Student: What is the target?

Tutor: A HypC/HybG/HupF family hydrogenase formation chaperone from Pseudomonadota. Its site combines a greasy helical face, strands bearing aromatic and charged side chains, and neighboring loops.

Student: Here is the target: MCVATPVQVVESQEVMSLCRGRNGDESVNMLLIGQQPVGTWVLSFLGWAREVIDEQRAKEIDLALDGLQQIMDGADAIDVAYHFPGLGQTAVEVGP

And the starting 86-residue minibinder: DSEEKRRRALGGFKYYIDDLFFGDPADEFADKLKAVEEALEEAEGKDDEEKAEALEEIRRELEAIQEEMEESFREIESAIRKFLNQ

In silico complex, binder last:
Amino acid sequence: MCVATPVQVVESQEVMSLCRGRNGDESVNMLLIGQQPVGTWVLSFLGWAREVIDEQRAKEIDLALDGLQQIMDGADAIDVAYHFPGLGQTAVEVGP
Amino acid sequence: DSEEKRRRALGGFKYYIDDLFFGDPADEFADKLKAVEEALEEAEGKDDEEKAEALEEIRRELEAIQEEMEESFREIESAIRKFLNQ
Repeated sequence: MCVATPVQVVESQEVMSLCRGRNGDESVNMLLIGQQPVGTWVLSFLGWAREVIDEQRAKEIDLALDGLQQIMDGADAIDVAYHFPGLGQTAVEVGP
Repeated sequence: DSEEKRRRALGGFKYYIDDLFFGDPADEFADKLKAVEEALEEAEGKDDEEKAEALEEIRRELEAIQEEMEESFREIESAIRKFLNQ
């Protein structure tokens, strides 16, 4: 599954910063958003930092990634409210 | 009407995923590609051939990233549709 993942800067460098996320440590290209200080959360896609995000959004994305992985693996039921909490706050409910 | 309920659920799920992960990637990448192209023109104007070649590689990578994002979104949408039709 090729989707954006939240990662946190652990060693800040001008172009390639070392970041840490759900898949371990990765070297992330910062050219699109500029160098970020240690502790910053960014949304990484294919090794490029796309966007700065806050910690709450990073947590929501991680929950959604877990739910999407189960769906992509063929699960017939998941805890939708747990994995997609913002979805339950819209006018449309999702369920089996 | 079960089919109508599933269509609305798909639309809501797609909107949530789109908002959370992807936004409008065409607009974002168009702006960033333009910034890279402007830097490339500056490097060429200064006859900095090594910088210009590096920037051309970056431009090609960003274009490929844009294509992969679009494909990934279609795969996620297809999987969500299948999940909701169970």

Tutor: All structures and binding effects here are computed, not measured. Substituted positions are the binder's, and the residues they touch are the target's. The template is the best design so far.

Student: Ile58 touches target Leu31 and Trp48, Ile65 and Glu68 touch Phe45 and Leu46, and Ser72 hydrogen-bonds to Cys2's backbone. Would you expect I58L/I65L/E68A/S72M to loosen the hold?

Tutor: No, the predicted hold tightens, making this the template. Leu58 and Leu65 lie against Trp48, and Ala68 against Phe45. Met72 spans Cys2, Val3, Ala4 and Phe45, probably filling a nonpolar space serine cannot.

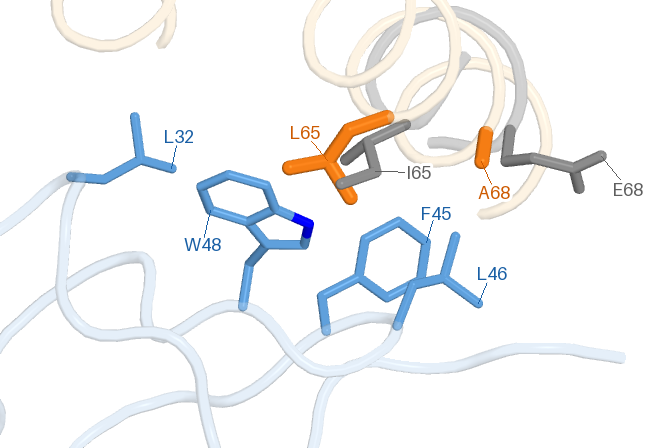
I65L/E68A near target Phe45, Leu46 and Trp48, with old side chains gray, new ones orange and target residues blue. In every panel, a dashed line is a polar contact in that particular model; only those that persist from model to model count as bonds in the text.

Student: Asp19 grazes target Arg57, and Phe29 touches Leu32. D19R/F29Y: gain, loss or wash?

Tutor: A predicted gain, so both stay. Arg19 still only grazes Arg57, while Tyr29 rests on Arg50 and hydrogen-bonds to it, plausibly through the added hydroxyl.

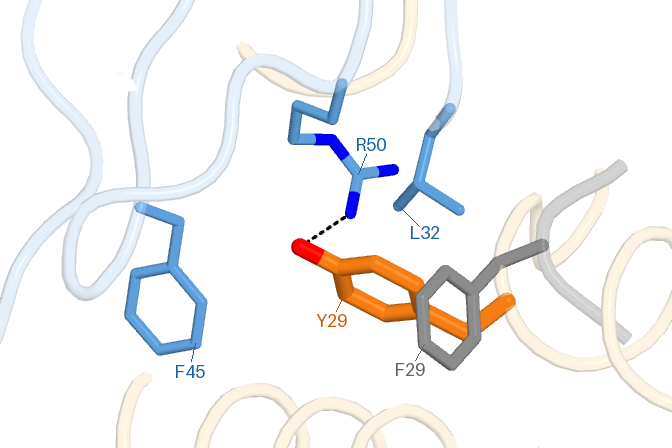
F29Y near target Leu32, Phe45 and Arg50.

Student: What is expected of Y29F/M72L/E75V? Tyr29 holds target Arg50, Met72 touches Cys2 and Val3, and Glu75 touches Met1.

Tutor: Likely much impaired binding. Phe29 returns to Leu32, Leu72 touches Val3 and Phe45, and Val75 leaves Met1. Losing both the Arg50 bond and contact with the target's N-terminus may explain it.

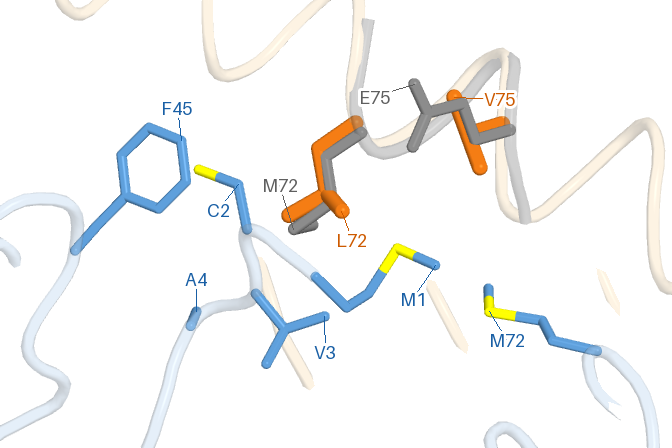
M72L/E75V near target Met1, Cys2, Val3 and Phe45.

Student: Imagine Y29N/A68E/E75S, where the old residues touch target Arg50, Phe45 and Met1 respectively. How would affinity compare?

Tutor: It is predicted to be lower. Asn29 keeps a hydrogen bond to Arg50 without the ring's packing, and Ser75 still touches Met1. Glu68 lies on Phe45 and Leu46, perhaps a poor home for a charge.

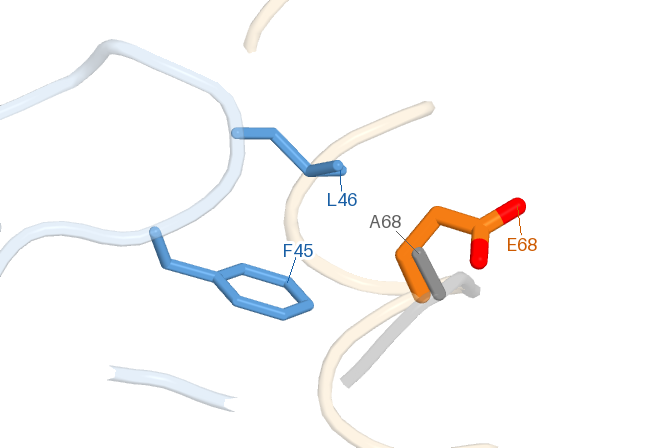
A68E near target Phe45 and Leu46.

Student: Phe22 leans on target Arg50, Gly23 grazes Glu51 and Arg57, and Ala79 touches the target's Met72. Is F22M/G23D/A79P better, worse or tied?

Tutor: Far worse, by prediction. Met22 only brushes Arg50, and Asp23 only brushes Arg57. Pro79 keeps its contact, but proline may distort the binder's third helix.

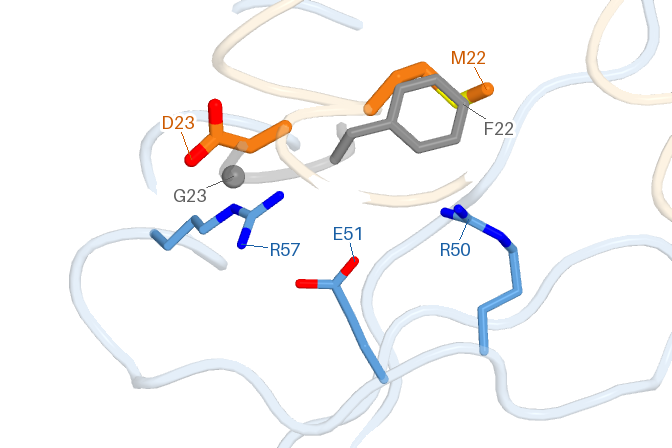
F22M/G23D near target Arg50, Glu51 and Arg57.

Student: Ile17 touches target Phe84, and Gln86 touches Asp76. Would I17G/Q86L loosen the hold?

Tutor: Yes, the modelled hold loosens. Neither new residue keeps a steady contact, and glycine could also destabilize the first helix.

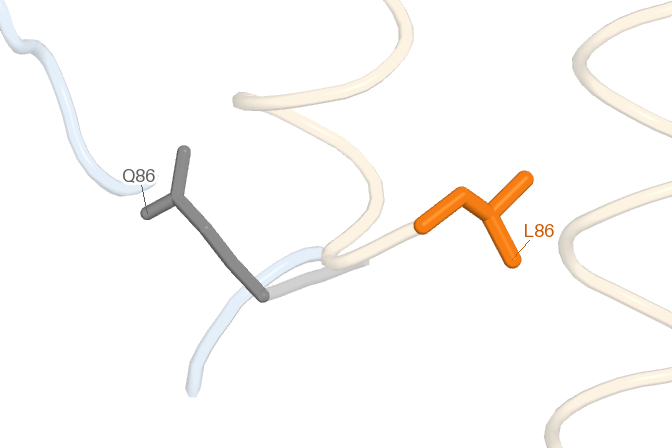
Q86L, with the old binder laid onto the new pose and no target residue close enough to draw.

Student: Tyr29 sits on target Arg50, and Ala68 on Phe45. Gain, loss or wash for Y29D/A68W?

Tutor: A predicted loss, although Asp29 forms a salt bridge with Arg50 and Trp68 reaches Phe45 and Leu46. As with asparagine, a polar bond may not make up for the missing ring.

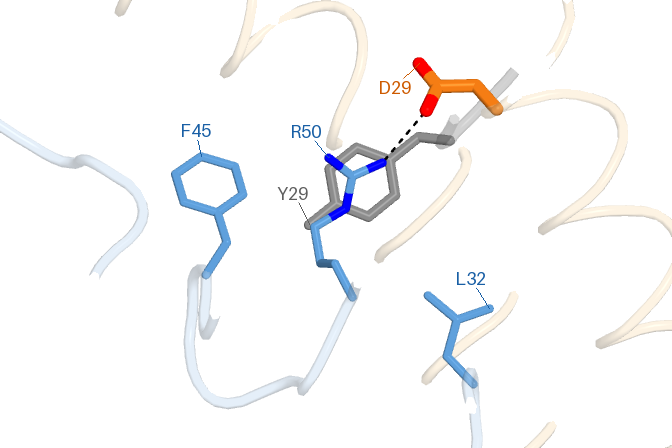
Y29D near target Leu32, Phe45 and Arg50.

Student: Glu28 salt-bridges target Arg50 but sits near Glu51. Glu61 touches Trp48, and Ile80 touches Leu68. What is the forecast for E28I/E61K/I80F?

Tutor: Likely improved binding, so this becomes the template. Ile28 rests on Arg50, Lys61 stays on Trp48, and Phe80 meets Ile71. Relieving repulsion from Glu51 may outweigh the lost salt bridge, though the other substitutions could contribute.

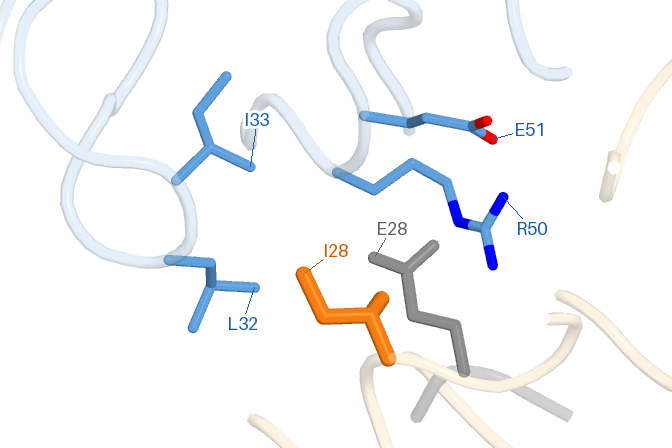
E28I near target Leu32, Ile33, Arg50 and Glu51.

Student: Ala9 grazes target Val92, Phe13 touches Phe84 and Leu87, Ile28 touches Arg50, and Lys32 hydrogen-bonds to Leu32's backbone. How would affinity compare with A9E/F13P/I28V/K32Y?

Tutor: Predicted affinity is much lower, and the pose shifts. Tyr32 reaches Phe45 and Arg50, but Val28 hardly meets Arg50, and Glu9 and Pro13 have no steady partners. Proline removes an aromatic contact and probably disturbs the helix.

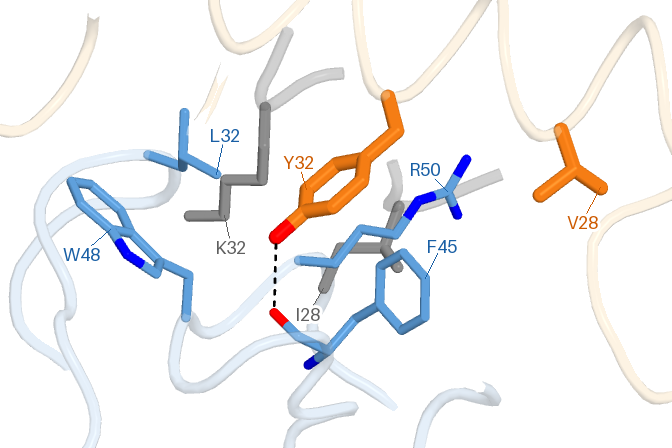
K32Y/I28V near target Leu32, Phe45, Trp48 and Arg50, with the old binder laid onto the new pose.

Student: Leu20 touches target Glu60 and Ile61, Met72 covers Val3, Ala4 and Phe45, and Phe80 touches Ile71. Better, worse or a tie for L20V/M72S/F80I?

Tutor: The model says far worse. Val20 keeps only a backbone bond to Arg57, Ser72 retreats to Cys2, and Ile80 just skims Leu68 and Ile71. Each smaller side chain seems to leave surface uncovered.

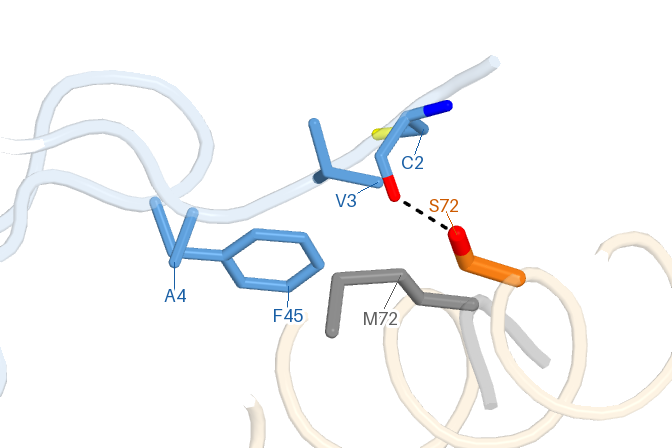
M72S near target Cys2, Val3, Ala4 and Phe45.

Student: Met72 has those same partners, and Phe83 lies against target Ile71 and Asp76 through Ile78. Would M72S/F83W loosen the hold?

Tutor: Yes, greatly, in the prediction. Trp83 keeps Ile71 and Ile78 and hydrogen-bonds to Ala75's backbone, while Ser72 only bonds to Cys2's backbone. Lost methionine packing is a likely cause, though tryptophan may share the blame.

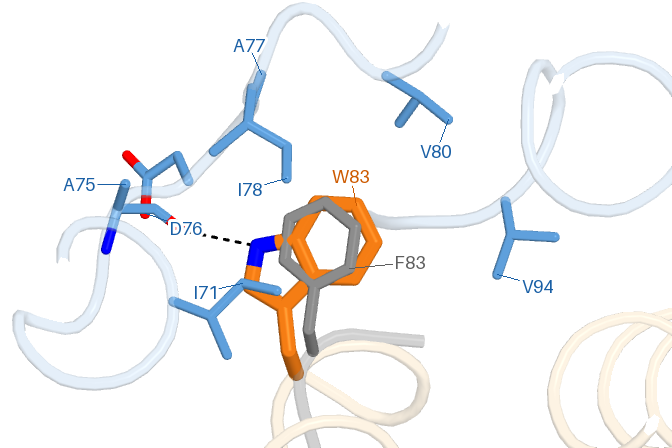
F83W near target Ile71, Ala75, Asp76, Ala77 and Ile78.

Student: Phe21 touches target Ala4, Ile61 and Leu65, and Phe22 touches Arg50. Lys32 meets Leu32, and the binder's Leu65 meets Leu46 and Trp48. Is F21W/F22L/K32I/L65F a gain, loss or wash?

Tutor: A large predicted loss. The binder has no reliable placement, so contacts cannot explain it. Crowding at positions 21 and 65 is only a guess.

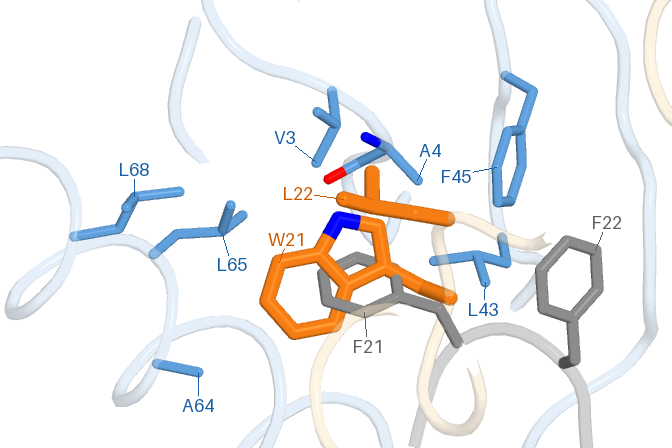
F21W/F22L near target Val3, Ala4, Leu43, Phe45 and Leu65.

Student: Arg8 and Gly12 graze target Val92, Leu58 touches Trp48, and Met72 covers Val3, Ala4 and Phe45. What is expected of R8Q/G12F/L58V/M72I?

Tutor: Likely severely impaired binding. Gln8 has no steady partner, Phe12 finds Ala91 and Val94, Val58 trades Trp48 for Leu32, and Ile72 trades Ala4 for Cys2. Branched side chains may fit position 72 less well than flexible methionine.

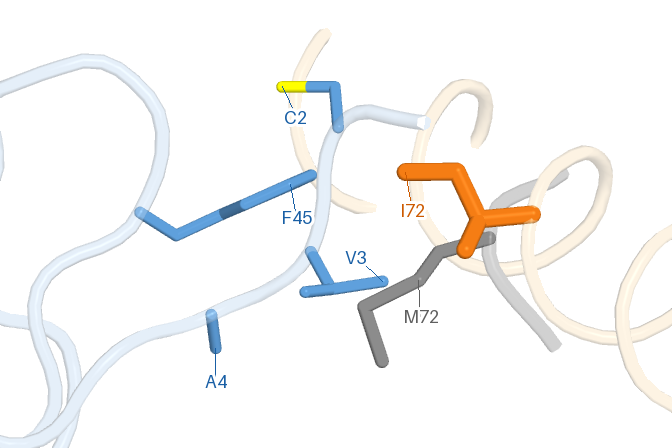
M72I near target Cys2, Val3, Ala4 and Phe45.

Student: Phe13 touches target Phe84 and Leu87, and Leu20 touches Glu60 and Ile61. How would affinity compare with F13L/L20V?

Tutor: Computed affinity is much lower. Both positions lose their packing, and binder Tyr29 loses its Arg50 bond. The replacements seem too short to reach.

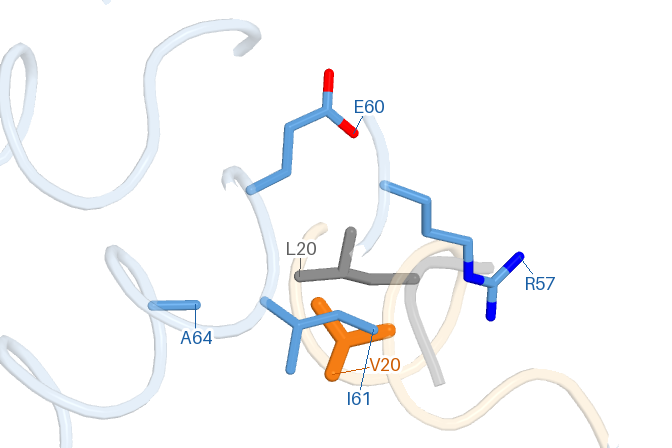
L20V near target Arg57, Glu60, Ile61 and Ala64.

Student: Phe21 touches target Ala4, Ile61 and Leu65, and Phe80 touches Ile71. How would you tag F21V/F80I?

Tutor: Predicted to be far worse. Val21 touches Ile61 and Ala64 but loses Ala4 and Leu65, while Ile80 moves to Leu68. Valine probably underfills the ring's space.

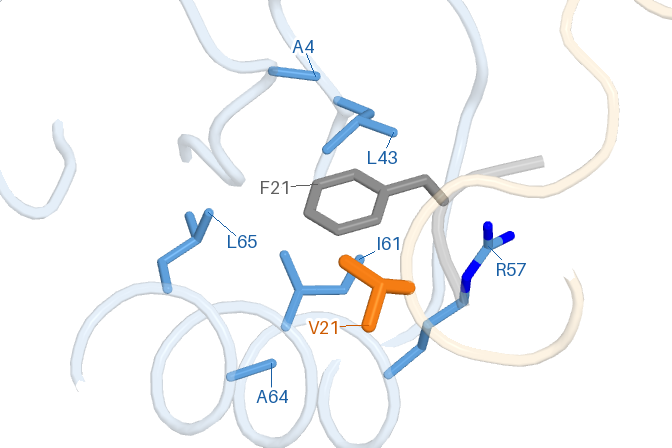
F21V near target Ala4, Ile61, Ala64 and Leu65.

Student: Lys32 bonds to target Leu32, Leu65 touches Leu46 and Trp48, Met69 touches Phe45 and Arg50, and Ala79 touches the target's Met72. Would K32R/L65V/M69I/A79S loosen the hold?

Tutor: Yes, the expected hold is much looser. Ser79 keeps its partner, but Val65 loses Trp48 and Ile69 loses Arg50. Arg32 bonds to Arg50's backbone, bringing like charges together, which may add to the cost.

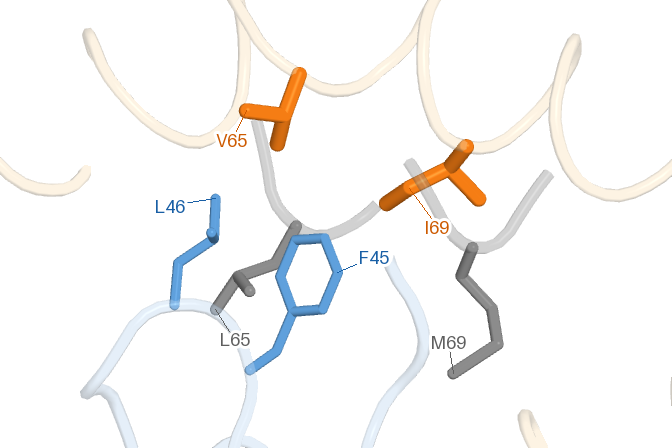
L65V/M69I near target Phe45 and Leu46, with the old binder laid onto the new pose.

Student: Leu20 and Phe21 both touch target Ile61, while Ala35 has no steady partner. L20V/F21V/A35R: gain, loss or wash?

Tutor: A large modelled loss. Val20 only brushes Arg57, Val21 again misses Ala4 and Leu65, and Arg35 finds no partner. Shrinking both neighbors probably weakens the grip on the target's helix.

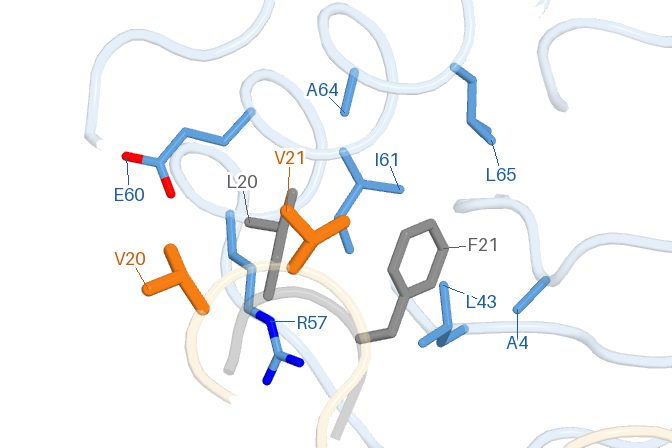
F21V/L20V near target Ala4, Arg57, Glu60, Ile61 and Leu65.

Student: Which design comes out best?

Tutor: The template combining I58L/I65L/E68A/S72M, D19R/F29Y and E28I/E61K/I80F. It has a confidently modelled interface and is predicted to bind far better than the start.

Its sequence is: DSEEKRRRALGGFKYYIDRLFFGDPADIYADKLKAVEEALEEAEGKDDEEKAEALEELRRKLEALQEAMEEMFREIESAFRKFLNQ

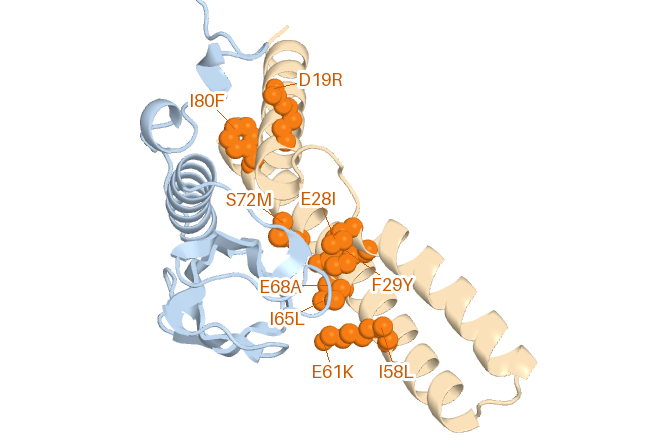
The final complex, with the target pale blue, the binder pale orange and side chains differing from the start as orange spheres.

Student: So what does this target want?

Tutor: No substitution appears alone, so individual preferences are inferences. The predictions favor broad nonpolar coverage. On the binder's first helix, that means Phe13 against target Phe84 and Leu87, and Leu20 and Phe21 against Ile61. Target Arg50 suits the rings of Phe22 and Tyr29, the latter adding a hydrogen bond, with uncharged Ile28 alongside.

On the third helix, they favor leucines at 58 and 65 against target Trp48, small Ala68 and flexible methionines at 69 and 72 around Phe45, and phenylalanines at 80 and 83 against Ile71. They disfavor shortening the large contact residues, putting proline or glycine into helices, trading Tyr29's ring for a polar bond alone, and placing like charges beside target Arg50 or Glu51.